User: The target is a DUF1652 domain-containing protein from Pseudomonas fluorescens.

Target sequence: MFLSALELRNIVESSFLPKRCQCTLSPDLLMTVKVYSDGETDQVDLLKTGIDAKSLNGCREINDLIATLRSDMQDRASIQTLHPDRQAL

Starting nanobody, numbered sequentially along the chain: QVQLQESGGGLVQPGGSLRLSCSASGSTSRIIIMGWYRQALGKQRELVANINLVGYKTYIDSVKGRFTISRDNAKNMVYLQMNSLKPEDTAVYFCNALVLESSESGTKEEYWGQGTQVTVSS

The predicted pose of the binder on its target:
Amino acid sequence: MFLSALELRNIVESSFLPKRCQCTLSPDLLMTVKVYSDGETDQVDLLKTGIDAKSLNGCREINDLIATLRSDMQDRASIQTLHPDRQAL
Amino acid sequence: QVQLQESGGGLVQPGGSLRLSCSASGSTSRIIIMGWYRQALGKQRELVANINLVGYKTYIDSVKGRFTISRDNAKNMVYLQMNSLKPEDTAVYFCNALVLESSESGTKEEYWGQGTQVTVSS
Repeated sequence: MFLSALELRNIVESSFLPKRCQCTLSPDLLMTVKVYSDGETDQVDLLKTGIDAKSLNGCREINDLIATLRSDMQDRASIQTLHPDRQAL
Repeated sequence: QVQLQESGGGLVQPGGSLRLSCSASGSTSRIIIMGWYRQALGKQRELVANINLVGYKTYIDSVKGRFTISRDNAKNMVYLQMNSLKPEDTAVYFCNALVLESSESGTKEEYWGQGTQVTVSS
């Protein structure tokens, strides 16, 4: 990996500007990405958990992740419908 | 500390093209994203395009297909190729950089250029 954990988190977070985004990494290198709705609100447009950061070992993998997250945010799925066994669209 | 200098603005007819350049100097090794914002008279500054350290590009919808952002990491340059310009694109264009200032605290700082005027004649 050519990026530190801090650099990776900040790159992911900044990929959603101007929306506010919080990206965290667990000790097991599982990433969580939370993107908030526009405005001064706690509403969330995207919450994705369990992302395997160990596989993010180059520019291509990171760019593919960002593109996937942005596509997921645009789909009908929301934070209220993230049910692992249902996957509402 | 990072200093940004824009160039390439000017007056152009509708349908024309301009290429903006931004040169970054100073402590540039910690820049994680660079981009362009614009501010039309009487409006708030808005994102136009950005490009991050790994090459992922983001555009606002109104410029997709017309504007292209690119970055030369070796020279710390970012470019905005603006094609098919419309009067609505008239604004001051600002170069922006997001810098990771401290690896311990994770503090991020934004740096801005002074801006370059783009005018698309009506």

The structures, and the binding verdicts drawn from their interfaces, are computed rather than measured.

What is the predicted binding consequence of G55Q?

Advisor: None. Gly55 in the binder's CDR2 only grazes the target's Asn63, and glutamine finds no lasting partner. The starting design remains the parent.

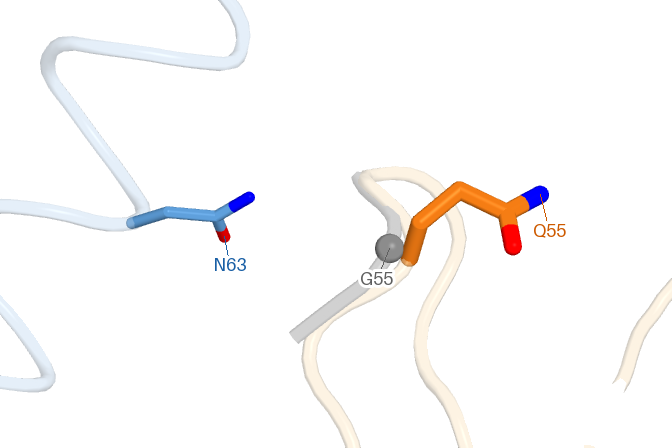
G55Q beside target Asn63, with the old side chain gray, the new one orange and target residues blue. The close-ups each come from a single predicted structure, whose polar contacts are dashed; some don't hold up in repeat predictions, and the text doesn't count them.

User: True or false: Y56F strengthens predicted binding.

Advisor: False; it is essentially unchanged, so the parent stays. Tyr56 in CDR2 lies against the target's helical Asn63, Ile66, Ala67 and Arg70. Phenylalanine keeps all but Ala67, suggesting the hydroxyl is dispensable.

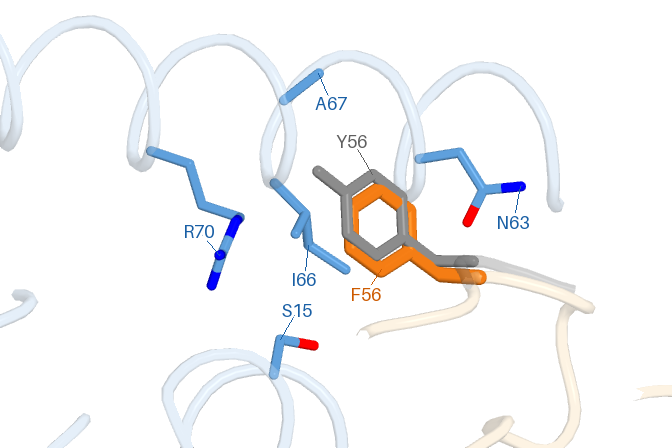
Y56F with target Asn63, Ile66, Ala67 and Arg70.

User: Can I32L/V54I be regarded as beneficial for modelled binding?

Advisor: No, it is inconsequential and is not kept. In CDR1, Leu32 meets the target's Asn10 as isoleucine did. In CDR2, Ile54 trades the target's Phe2 for Ile11 and Asn63, retaining Cys59, Ile62 and a backbone hydrogen bond to Asn63. Binder Arg30 gains a salt bridge to target Glu7, while binder Asn52 leaves Ile11.

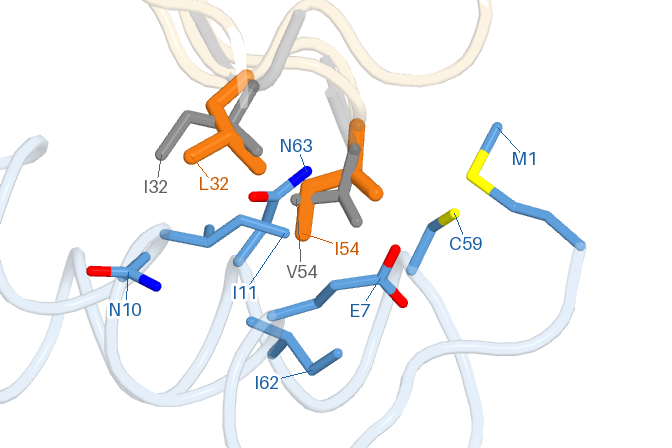
I32L/V54I with target Asn10, Ile11, Cys59, Ile62 and Asn63.

User: Is L100N predicted to bind more tightly than the parent?

Advisor: No, about as tightly, and the parent stands. Leu100 in CDR3 rests on the target's Leu6 and Glu7, whereas asparagine only brushes Leu6 and Asn10. That packing apparently contributes little.

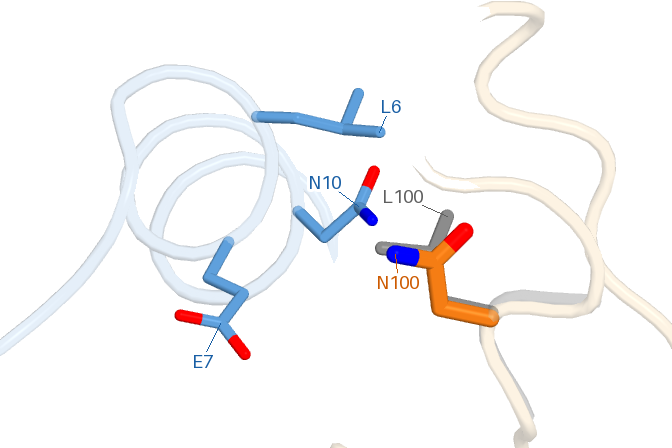
L100N with target Leu6, Glu7 and Asn10.

User: What does G106I/K108T do to predicted binding?

Advisor: Decline. The design has no reliable pose and is dropped. In the parent's CDR3, Gly106 skims the target's Leu6, while Lys108 packs against and hydrogen-bonds to Asn10 and forms a salt bridge with Glu13. Threonine lacks lysine's reach and charge, but replacing a flexible glycine could also be responsible.

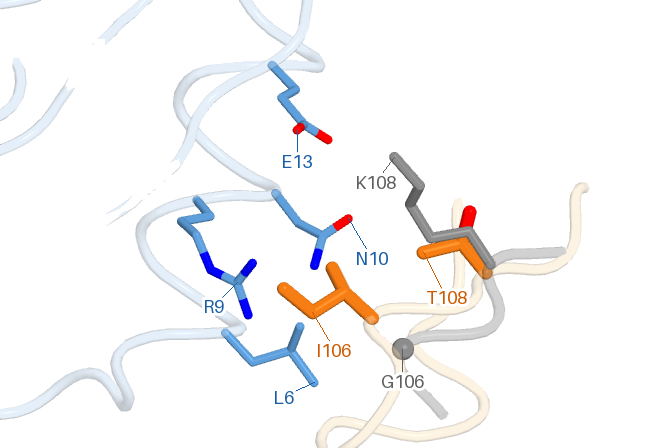
G106I/K108T laid onto the parent's pose, near target Leu6, Asn10 and Glu13.

User: True or false: I33L/K108R strengthens predicted binding.

Advisor: True, it improves, and this becomes the parent. Arg108 preserves lysine's interactions with the target's Asn10 and Glu13, as suits another long, positive side chain. In CDR1, Ile33 sat against target Ser14, while leucine only grazes Ser14 and Leu17. Binder Asn52 also loses its packing on target Ile11. These contacts don't explain the gain, and neither edit can be credited alone.

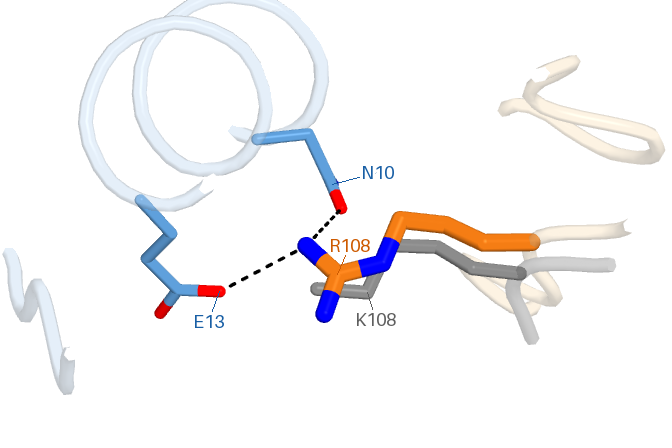
K108R with target Asn10 and Glu13.

User: Can T58I be considered beneficial for modelled binding?

Advisor: Yes, it is beneficial and is carried forward. Thr58 in CDR2 hardly reaches the target's Ser15 and Arg70. Isoleucine packs against both, probably because its larger, nonpolar side chain fills the gap. Elsewhere, binder Arg30 hydrogen-bonds to the backbone of target Phe2, and binder Leu53 and Leu100 pick up target Met1 and Asn10, respectively.

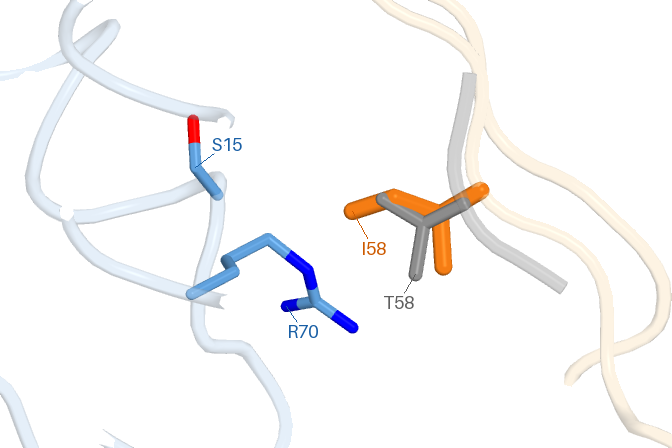
T58I with target Ser15 and Arg70.

User: Is Y56I expected to bind more tightly than the parent?

Advisor: No, far less tightly, so Tyr56 stays. Tyrosine covered the target's Asn63, Ile66, Ala67 and Arg70, but with isoleucine no dependable pose emerges. Since phenylalanine was tolerated, this helix face seems to need a broad, flat ring rather than just any hydrophobic group.

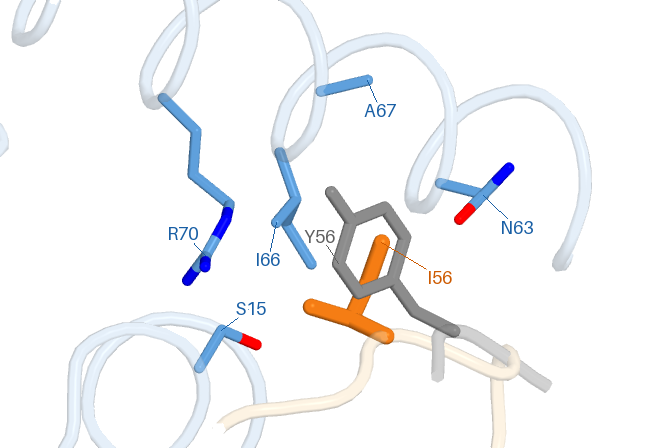
Y56I with target Asn63, Ile66, Ala67 and Arg70.

User: Briefly, what is the predicted binding consequence of I32Q?

Advisor: A steep decline, and the edit is discarded. Ile32 leans on the target's Asn10, and the glutamine design cannot be placed with confidence. Leucine was tolerated alongside V54I, so the position probably prefers a nonpolar side chain.

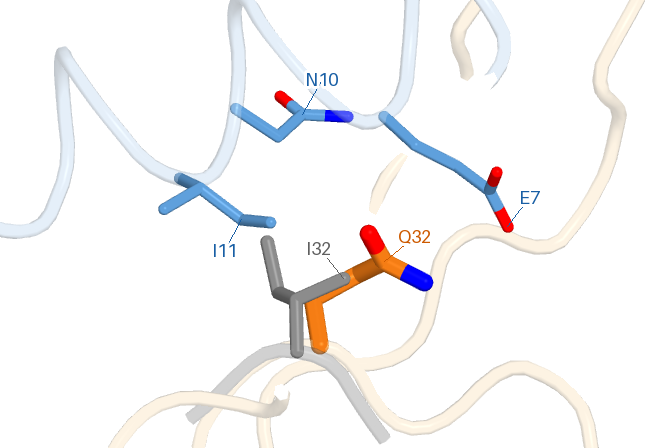
I32Q with target Glu7, Asn10 and Ile11.

User: True or false: S103R strengthens modelled binding.

Advisor: False; it gets weaker, and the parent is retained. Ser103 in CDR3 has no stable partner, and arginine merely brushes the target's Leu6. Meanwhile, binder Arg30 and Leu53 lose their contacts with target Phe2 and Met1. The contacts don't show why this edit should disturb them.

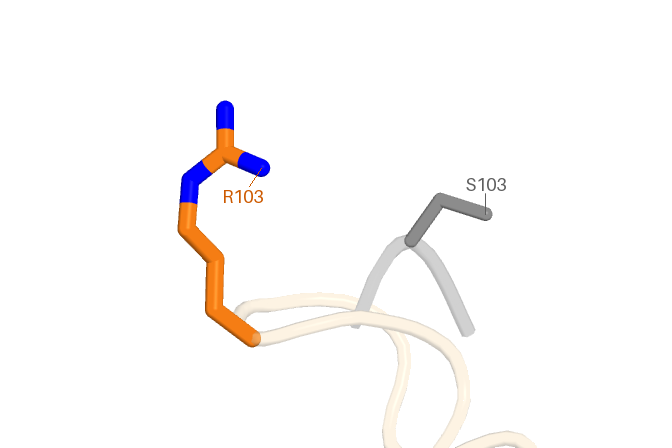
S103R with the old binder laid onto the new pose and no target residue close enough to draw.

User: Can I58F be regarded as beneficial for predicted binding?

Advisor: No, it makes little difference, so Ile58 stays. Phenylalanine keeps the target's Arg70 but gives up Ser15. Binder Tyr56 loses Arg70 and gains a backbone hydrogen bond to target Asn63, and the contacts with target Met1 and Phe2 disappear. Either large hydrophobic side chain seems to serve here.

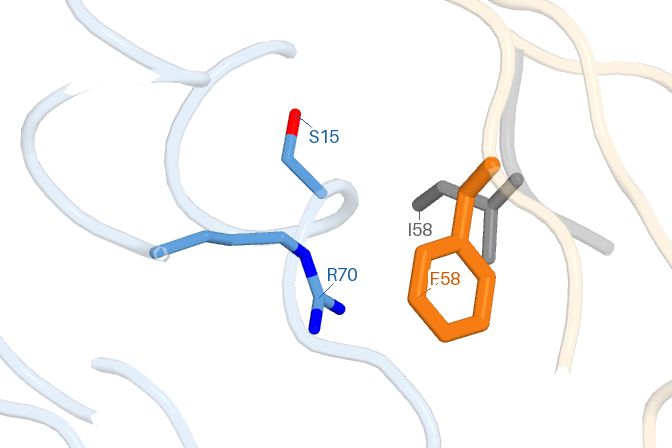
I58F with target Ser15 and Arg70.

User: Is N52F predicted to bind more tightly than the parent?

Advisor: No, much less tightly, and it is set aside. Asn52 in CDR2 lightly touches the target's Ile11, Ser15, Asn63 and Ile66, while phenylalanine yields no trustworthy pose. Those light contacts may mark a confined space with no room for a ring.

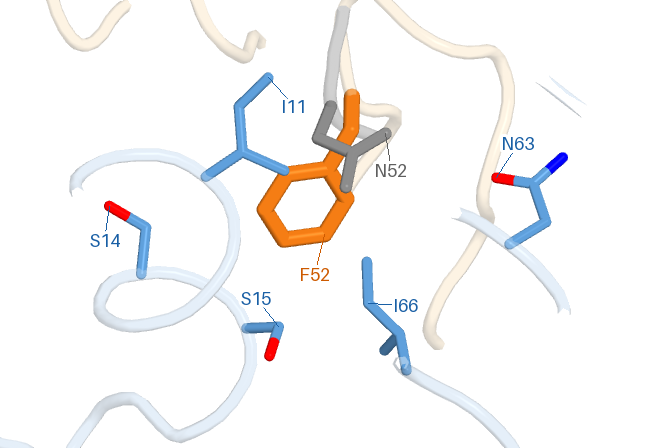
N52F among target Ile11, Ser15, Asn63 and Ile66.

User: How does L98S/L100T change predicted binding?

Advisor: Negligibly. In CDR3, serine loses Leu98's faint touch on the target's Ser14. Thr100 keeps target Leu6 but loses Glu7 and Asn10. Binder Arg108's hydrogen bond to Asn10 and binder Leu53's contact with target Met1 also go. Both leucines appear replaceable, though the parent is kept.

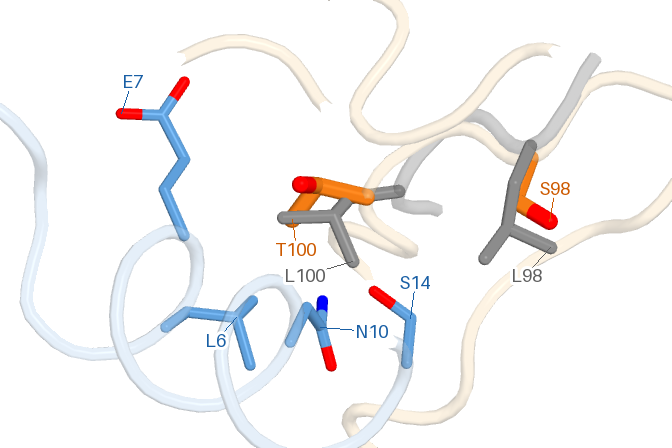
L98S/L100T with target Leu6, Glu7, Asn10 and Ser14.

User: True or false: V54F strengthens predicted binding.

Advisor: True, it improves, making this the new parent. Val54 meets the target's Ile11, Cys59 and Ile62 and makes a backbone hydrogen bond to Asn63. Phenylalanine keeps these and adds Phe2 and Leu3, so it probably fills this hydrophobic patch more fully than valine or isoleucine.

The binder's framework Leu47 now reaches target Pro18, and its Asn52 hydrogen-bonds to Asn63. Its Arg30 and Leu53 lose their contacts with target Phe2 and Met1.

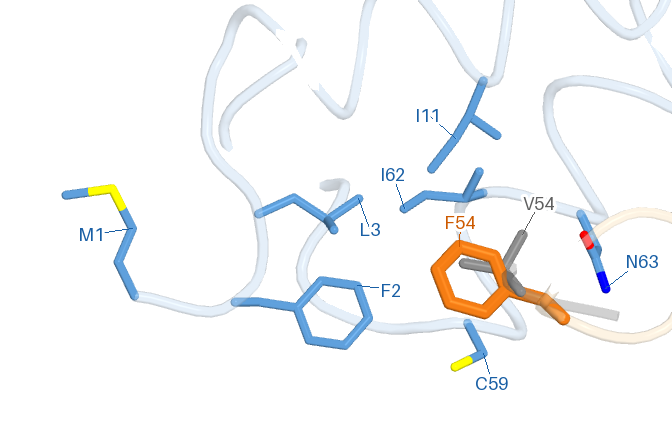
V54F with target Phe2, Leu3, Ile11, Cys59, Ile62 and Asn63.

User: On this parent, can I32Q be considered beneficial for modelled binding?

Advisor: No, it is strongly detrimental and is again discarded. Ile32 now packs against the target's Asn10 and Ile11. Glutamine exchanges that for a hydrogen bond to Asn10, and the parent's salt bridge from Arg30 to target Glu7 is lost. The new bond apparently cannot replace nonpolar packing.

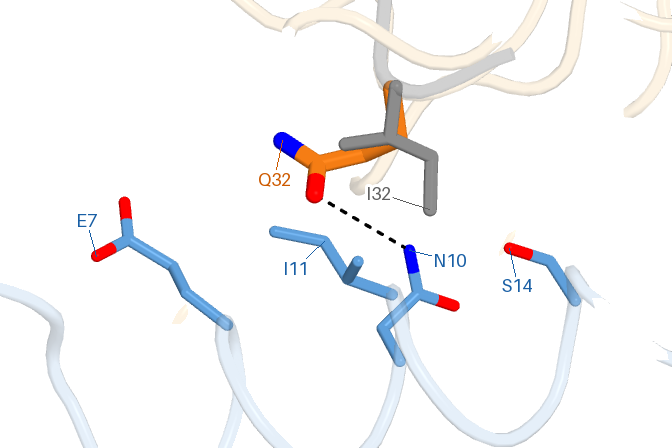
I32Q with target Glu7, Asn10, Ile11 and Ser14.

User: Is N50Y/L53M expected to bind more tightly than the parent?

Advisor: No, less tightly, so the parent stands. In CDR2, Asn50 only skims the target's Leu17, whereas tyrosine packs against Ser15 and Leu17 and hydrogen-bonds to their backbones. Met53 meets target Ile11 as leucine did. However, binder Arg30 loses its salt bridge to target Glu7, and binder Leu47 leaves target Pro18. Those losses may outweigh the gains, but neither edit can be singled out.

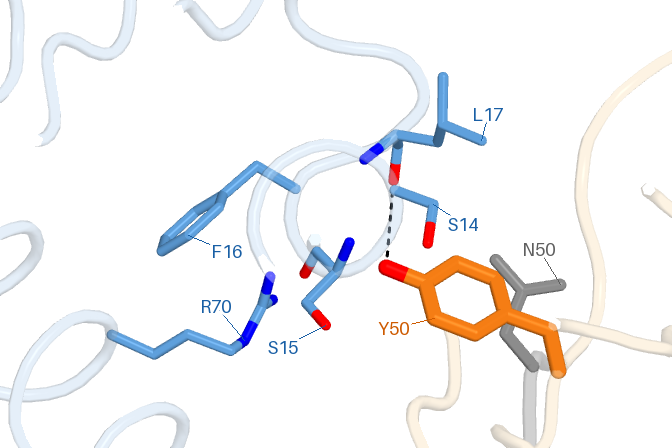
N50Y with target Ser14, Ser15, Phe16 and Leu17.

User: Which design is best overall?

Advisor: The one carrying I33L/V54F/T58I/K108R, which has a confidently modelled interface and is predicted to bind far better than the start.

Its sequence is: QVQLQESGGGLVQPGGSLRLSCSASGSTSRIILMGWYRQALGKQRELVANINLFGYKIYIDSVKGRFTISRDNAKNMVYLQMNSLKPEDTAVYFCNALVLESSESGTREEYWGQGTQVTVSS

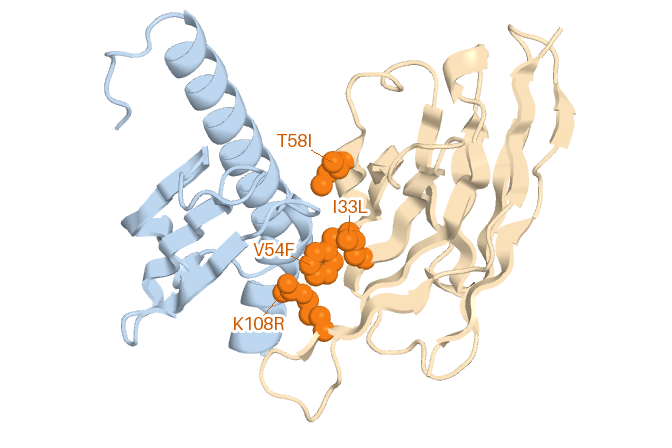
The final complex, with the target pale blue, the binder pale orange and side chains that differ from the start as orange spheres.

User: What does this target want from a binder?

Advisor: The predictions favor a largely hydrophobic CDR2. That means phenylalanine at binder position 54 for the target's patch of Phe2, Leu3, Ile11, Cys59 and Ile62, an aromatic ring at 56 along the helix from Asn63 to Arg70, and isoleucine or phenylalanine at 58 beside Arg70. Between the target's Ile11 and Asn63, the binder's compact Asn52 is best left in place.

They also favor a nonpolar side chain at binder position 32 against the target's Asn10 and Ile11, and probably a long, positive one at 108 for Asn10 and Glu13. Binder Arg30 pairs with target Glu7 in the best design, though it is never edited itself. Binder positions 55, 98 and 100 appear tolerant.

The predictions argue most strongly against glutamine at 32, phenylalanine at 52 and isoleucine at 56, and also against S103R, G106I/K108T and N50Y/L53M. Extra hydrogen bonds are no guarantee of better modelled binding when existing packing or a salt bridge is lost.